Researcher: The target's N-terminal methionine sits amid several side chains of this 71-residue minibinder. The target is a PRC-barrel domain-containing protein from Alkaliphilus metalliredigens, possibly just one domain of it.

Target sequence: MVKGSELIDQALMKSNGHLTGYRVKRNLYLNRKLELGAFQLYNIENKKEEDKYIFYKRIKNITQKGLEIYSENDIIHHFQMPTLESALKKVIHVIGFEIYNESKDLMGVVKDTVINKKTGKIMALLVSEGYFDDLINGYAILPLNEKIKLEKHNIIFNSEDIRSISHNSGGLKKLLGIEPPN

Starting binder: SEEDRRLFEAMRRKIDRHRGVVERTGSAADAFILLLQQLDLDKALTARGADTTEVQREIAETEAQILAVMN

Structure prediction before any mutation:
Amino acid sequence: MVKGSELIDQALMKSNGHLTGYRVKRNLYLNRKLELGAFQLYNIENKKEEDKYIFYKRIKNITQKGLEIYSENDIIHHFQMPTLESALKKVIHVIGFEIYNESKDLMGVVKDTVINKKTGKIMALLVSEGYFDDLINGYAILPLNEKIKLEKHNIIFNSEDIRSISHNSGGLKKLLGIEPPN
Amino acid sequence: SEEDRRLFEAMRRKIDRHRGVVERTGSAADAFILLLQQLDLDKALTARGADTTEVQREIAETEAQILAVMN
């Protein structure tokens, strides 16, 4: 698994390890199943060039050196895909979505994703509960399961049990030796 | 180097403590926290040319645990 934020600015490379000149600009979540469907790409040598795209299924490997692709021909120019506009209308911007419980209480804001590298599925969300909470406790971890309902601009946590959210143990509270209540 | 060794030891202690939490709670969220710590160690080892075999095995085990719990 990989964090979605760690894919941003990664170089696209060919199977021989040579760089394509493109890097990831944005993760595109293209369907309502909360999956990473494509990347928007930018050209590092020509920032005025119009952005390009690649479907996630055309990524062969995710490595620390970059994203290995099957072929440079998989890099889509906007004019090469008349249906690309239709596909882009299915993009959801998961980062910045608000999370509410069923009682409509705001629980937090999505800051990052944990993605299954093979499928592109979002397996968990990293959630900010506020600046001071983030500093003290770190981000909360929300595993995605059937208790989650995706709406247009927010996520409904379909459970009254808030305790299913665990905090990242790397926060200041952990450094001070204060453990969260069970 | 000595700095690298201290870093890896600190990261390993954090992982070992949180593995105990996962064993006590059985929670998917705690297993994700453990996974993220293991991924951080894998990156630190890789960046410094160190052996990643053990942490990669542990990552695979933690991923299997998460998938089993989440159906």

Modeller: That methionine, Met1, touches binder helices 2 and 3. Nearby, binder Phe32 rests on the target's Val114, Met123, Ala124, Ile141 and Pro143. Every structure and outcome here is computed, with no experiment behind it. Each variant is compared with the parent, the best design so far.

Researcher: Would a variant with Leu35Phe and Met70Lys beat the parent?

Modeller: Probably not; it is predicted to fall short. Leu35 in helix 2 touches target Met1, and Met70 in helix 3 lies against target Met123 and Leu144. The variant has no reliable placement. A bulkier ring or a charge may suit these greasy contacts poorly.

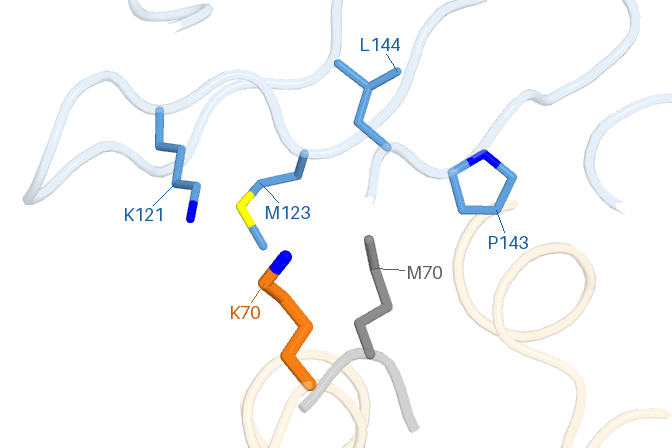
Met70Lys near target Met123, Pro143 and Leu144, with the old side chain gray, the new one orange and target residues blue. Each close-up shows one of several predicted models, with close polar atoms joined by dashes; only those that persist from model to model count as bonds in the text.

Researcher: Is binding better after Ser27Val and Lys43Phe?

Modeller: No, it is predicted to be worse. Loop residue Ser27 has no lasting contact, while Lys43 in helix 2 forms a salt bridge with target Glu6. Phenylalanine cannot replace that charge, which may be why the docking becomes uncertain.

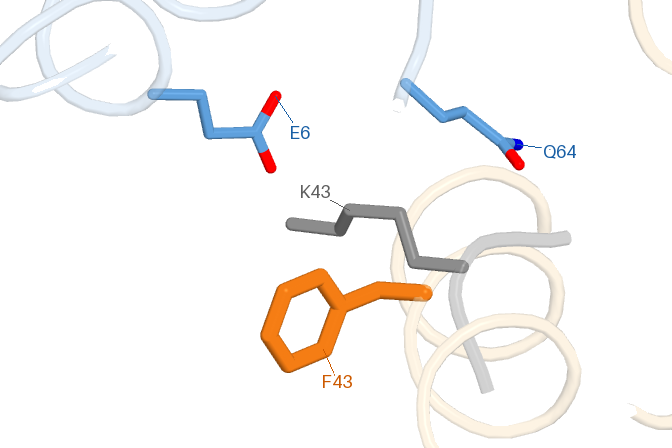
Lys43Phe near target Glu6 and Gln64.

Researcher: Before I order Gln37Arg with Ile66Met, do they hurt binding?

Modeller: Yes, predicted binding suffers badly. Gln37 in helix 2 only grazes target Ser169, and Ile66 in helix 3 sits against target Met1. No dependable complex emerges. Swapping a branched side chain for a flexible one might loosen the fit around Met1, but the arginine could also be responsible.

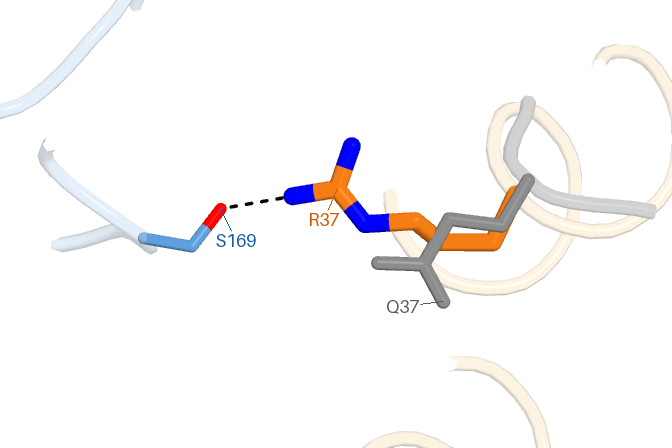
Gln37Arg near target Ser169.

Researcher: Identify the impact of Arg12Gln and Ile33Ala.

Modeller: Predicted binding strength increases, and this variant becomes the parent. Position 12 in helix 1 stays off the target. Ile33 in helix 2 touches target Ile141, His167 and Asn168, whereas alanine just brushes Ile141. Reduced contact does not readily explain the gain.

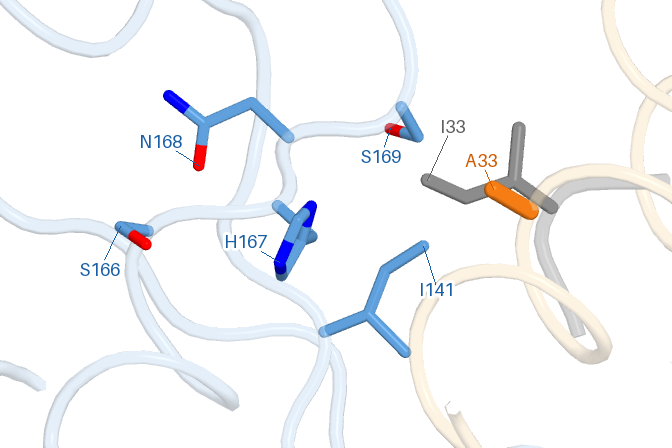
Ile33Ala near target Ile141, His167 and Asn168.

Researcher: Would Leu35Thr, Leu39Ser and Thr46Val together beat the parent?

Modeller: Probably not; the prediction is weaker. In helix 2, Leu35 loses its contact with target Met1, and Leu39 its faint one. Val46 keeps the contact with target Gln64, and binder Ala29 gains target Ile165. Small polar side chains plausibly leave Met1 less covered.

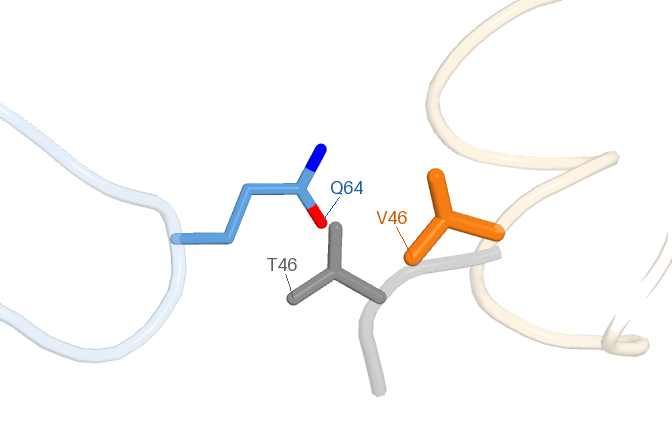
Thr46Val beside target Gln64.

Researcher: Is binding better after Thr25Asn and Leu36Val?

Modeller: It is predicted to be about the same, so the parent stays. Position 25 in helix 1 has no regular partner either way. In helix 2, Leu36 reaches target Lys3 and Leu126, but valine keeps only Leu126. As the binder shifts, its Leu39 meets target Val2 and its Asp40 pairs with target Lys3, perhaps offsetting the lost bridge from Lys43 to target Glu6.

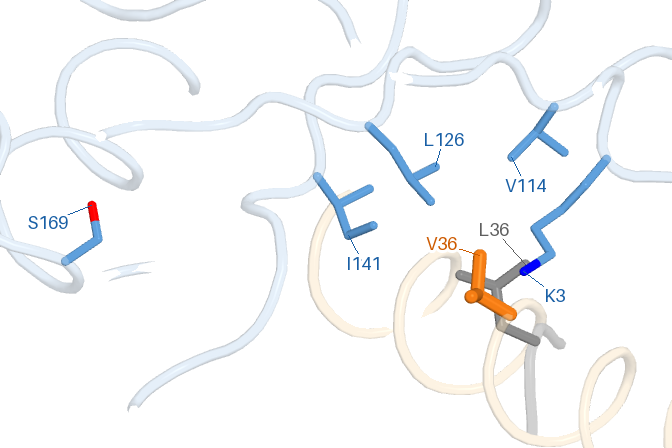
Leu36Val near target Lys3 and Leu126.

Researcher: Do Asp40Ala and Lys43Phe hurt binding?

Modeller: Yes, it is expected to suffer. Ala40 removes a negative charge from beside target Glu6, which should be welcome. But Phe43 gives up the salt bridge to Glu6 and merely skims target Gln64. Both variants with Phe43 decline, which suggests the bridge matters, though neither isolates it.

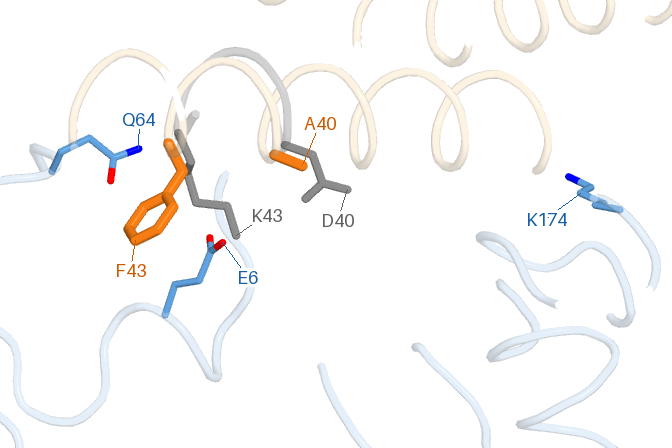
Lys43Phe and Asp40Ala near target Glu6, Gln64 and Lys174.

Researcher: What is the impact of Phe32Thr and Thr46Ser?

Modeller: Predicted binding strength drops sharply. In the parent, Phe32 of helix 2 spans target Met1 and the patch around Val114, Met123 and Ile141, while Thr46 meets target Gln64. The variant cannot be placed with any certainty. Threonine is probably too small and polar to replace the ring.

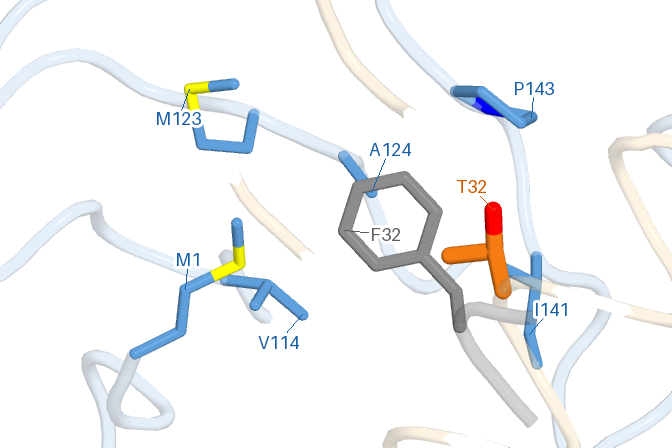
Phe32Thr laid onto the parent's pose, near target Met1, Val114, Met123, Ala124, Ile141 and Pro143.

Researcher: Would a variant with Leu36Phe, Gln37Leu and Leu39Gln outdo the parent?

Modeller: Most likely, yes, by the prediction, and it is the new parent. Phe36 keeps target Lys3 and Leu126 and adds Val114, Ile141 and His167. Gln39 turns a faint touch on target Met1 into a hydrogen bond with its backbone, while Leu37 loses a glancing contact with target Lys174. The binder shifts, pairing its Asp30 with target Arg163 and letting go of target Gln64. Wider hydrophobic cover and the new polar contacts may all contribute.

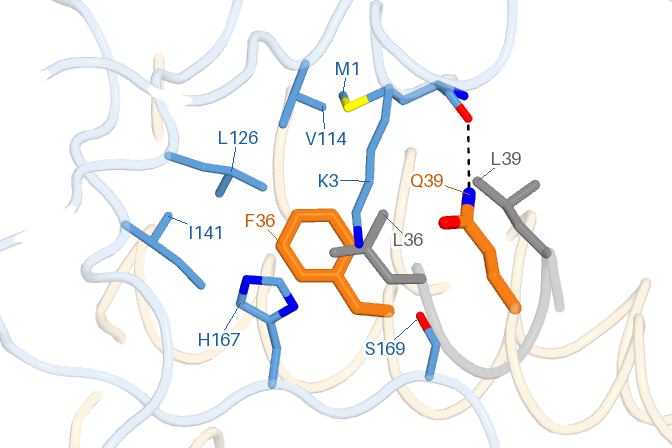
Leu36Phe and Leu39Gln near target Met1, Lys3, Val114, Leu126 and Ile141.

Researcher: Is binding better after Gln39Ile and Ile66Leu?

Modeller: No, it is predicted to be far worse. Isoleucine cannot make the side-chain hydrogen bond to target Met1, although Leu66 still touches that residue. The binder moves, Phe36 leaves target Leu126 and Ile141, and Asp30 parts from target Arg163. Gln39 may help hold the orientation.

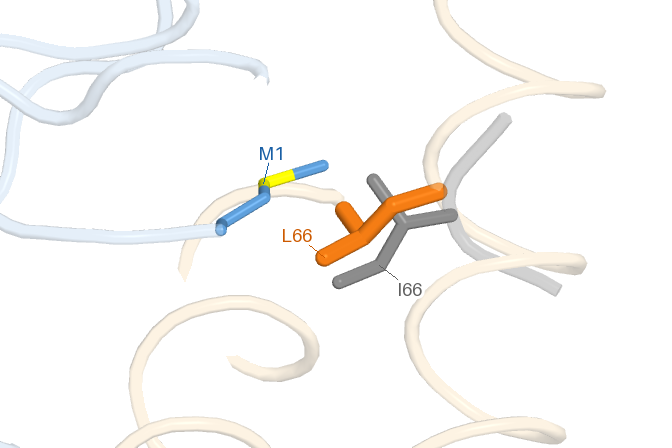
Ile66Leu beside target Met1.

Researcher: Before I order Ala29Met with Glu63Asp, do they hurt?

Modeller: Yes, modelled binding suffers. Met29 in helix 2 keeps target Pro143 and adds Ser164 and Ile165. The shorter Asp63 in helix 3 still hydrogen-bonds to target Met1 but no longer nestles against it. The binder shifts, with Phe32 losing Met1 and Asp30 its salt bridge. The added contacts apparently fail to compensate.

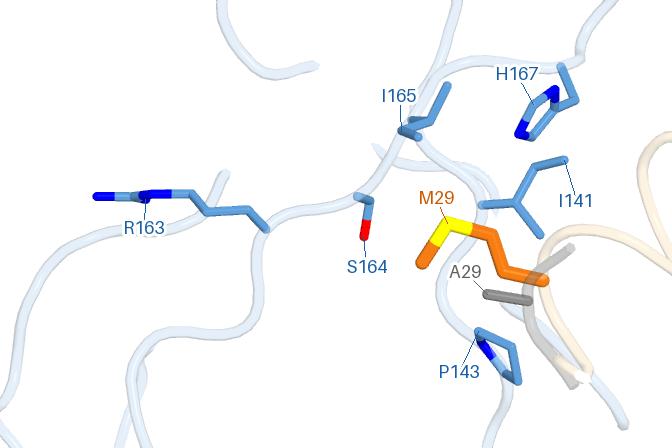
Ala29Met near target Pro143, Ser164 and Ile165.

Researcher: Identify the impact of Ala28Leu and Met70Val.

Modeller: Computed binding strength decreases. Leu28 in helix 2 touches target Pro143, just as alanine does. Met70 reaches target Met123, Pro143 and Leu144, but valine retains only Met123, so length probably matters there. The repositioned binder picks up target Ile165 and Gln64 but loses the bridge to Arg163.

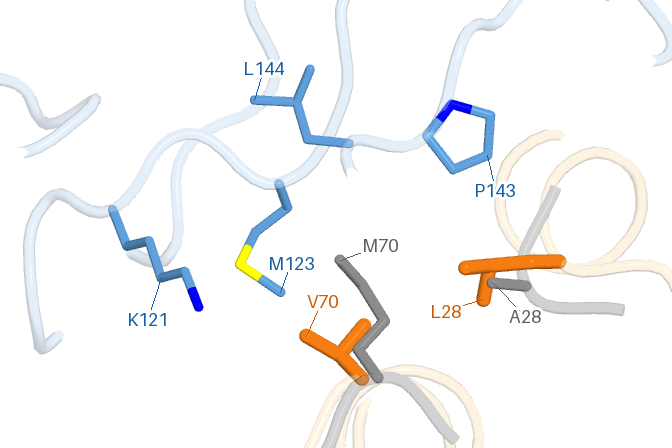
Met70Val and Ala28Leu near target Met123, Pro143 and Leu144.

Researcher: Would Phe32Val with Thr46Pro beat the parent?

Modeller: Probably not; it is predicted to fall far short, with no trustworthy docking. Valine is hydrophobic but lacks the ring's reach across the target patch. Thr46 hardly meets target Gln64 in this parent, yet proline could disrupt helix 2, so either change might be to blame.

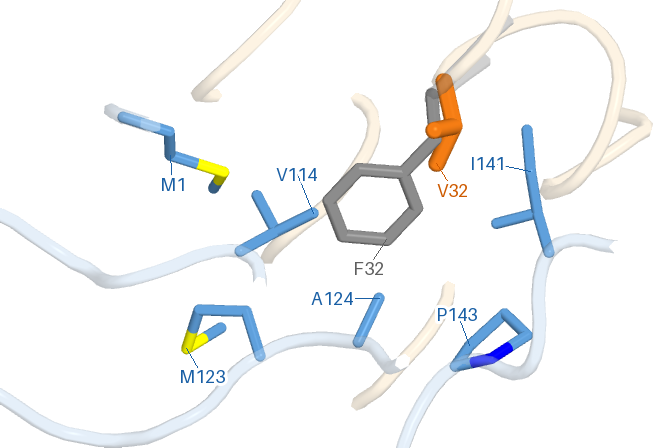
Phe32Val laid onto the parent's pose, near target Met1, Val114, Met123, Ala124, Ile141 and Pro143.

Researcher: Is binding better after Ser27Ala, Ala33Ile and Phe36Leu?

Modeller: It is essentially unchanged in the prediction, and the parent stays. Ala27 loses serine's hydrogen bond to target Arg163, and Leu36 keeps only target Lys3, while Ile33 settles against target Ile141. The binder shifts, dropping the Asp30 bridge and Phe32's contact with target Met1. Positions 33 and 36 may be alternative ways to cover Ile141.

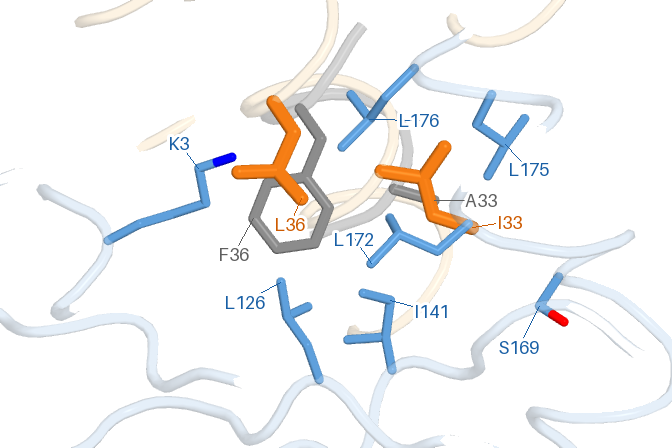
Phe36Leu and Ala33Ile near target Lys3, Leu126 and Ile141.

Researcher: Do Phe32Ile and Asp40Ala hurt binding?

Modeller: Yes, severely, according to the prediction. Of the ring's target partners, Ile32 retains only Ile141. Position 40 trades light contact with target Ser169 and Gly170 for Leu175, which binder Leu37 also meets. In the shifted complex, Glu63 no longer lies against target Met1, and the Asp30 bridge goes. All three Phe32 replacements come with large losses, which points to the ring, although each has a companion change.

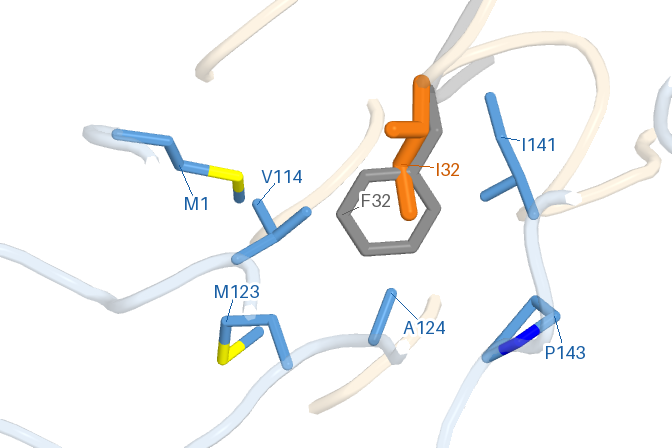
Phe32Ile near target Met1, Val114, Met123, Ala124, Ile141 and Pro143.

Researcher: What is the impact of Lys43Ser and Glu63Val?

Modeller: Predicted binding strength falls steeply, and the binder's position becomes unclear. Serine cannot form the salt bridge with target Glu6, nor valine the side-chain hydrogen bond to target Met1. Removing both polar anchors together is a plausible cause.

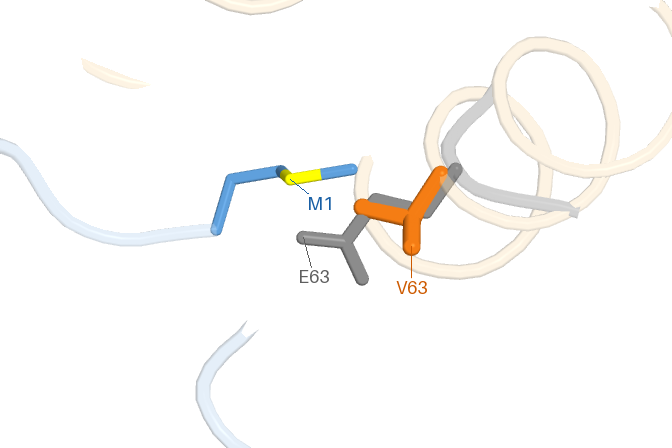
Glu63Val beside target Met1.

Researcher: Would a variant with His18Gln and Ser27Arg beat the parent?

Modeller: Most likely, yes; predicted binding improves, making this the parent. Position 18 in helix 1 stays clear of the target. With a shift of the binder, Arg27 lies against target Arg163, replacing serine's hydrogen bond. Arginines can stack despite their like charges, but these contacts leave the gain largely unexplained.

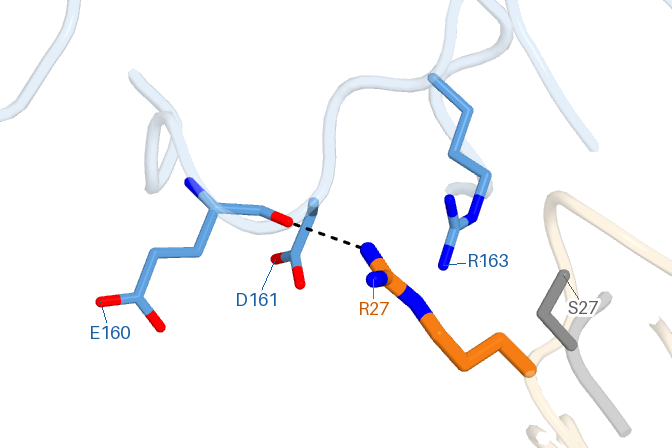
Ser27Arg near target Glu160, Asp161 and Arg163.

Researcher: Is binding better after Arg13Trp, Leu35Ile and Leu67Phe?

Modeller: No, it is predicted to be worse. Trp13 in helix 1 gains target Pro180, and Phe67 in helix 3 adds target Met123 to Met1. Binder Arg17 pairs with target Glu179, and Arg27 hydrogen-bonds to the backbone of target Ser164. Yet Ile35 loses target Met1, as Thr35 does, and that may outweigh the additions.

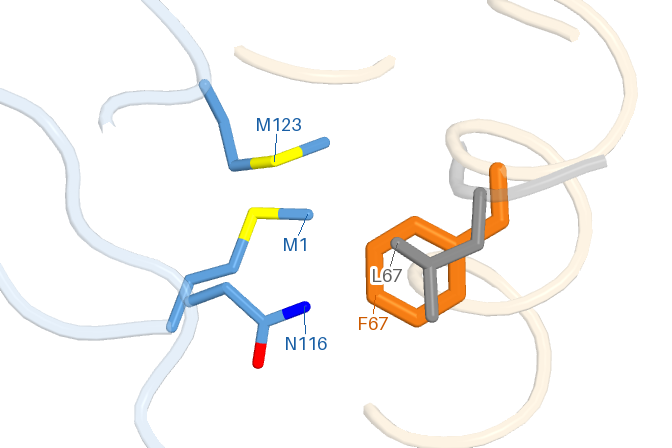
Leu67Phe near target Met1, Asn116 and Met123.

Researcher: Which design comes out best overall?

Modeller: The one carrying Arg12Gln, His18Gln, Ser27Arg, Ile33Ala, Leu36Phe, Gln37Leu and Leu39Gln. It is predicted to bind far better than the start, with a confidently modelled interface.

Final binder: SEEDRRLFEAMQRKIDRQRGVVERTGRAADAFALLFLQQDLDKALTARGADTTEVQREIAETEAQILAVMN

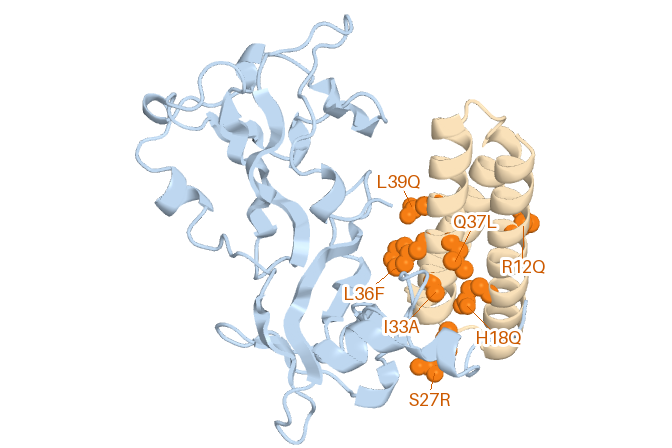
The final complex, with the target pale blue, the binder pale orange and side chains that differ from the start as orange spheres.

Researcher: What does this target want from a binder?

Modeller: The predictions favor a broad aromatic ring, binder Phe32, on the target patch of Val114, Met123, Ala124, Ile141 and Pro143. They favor enclosing target Met1 with Leu35, Ile66 and Leu67, while Gln39 and Glu63 hydrogen-bond to its backbone. The long, uncharged Met70 suits target Met123 and Leu144, and positive Lys43 suits target Glu6. Phe36 with Ala33 covers target Ile141, though Leu36 with Ile33 fares similarly in one variant. Alanines at 28 and 29 suffice against target Pro143, and Arg27 is accommodated beside target Arg163.

Since the changes come in groups, each preference is an inference. The predictions argue against shrinking Phe32, replacing Leu35 with a beta-branched residue, stripping the polar anchors, or gaining peripheral contacts at the expense of those around target Met1.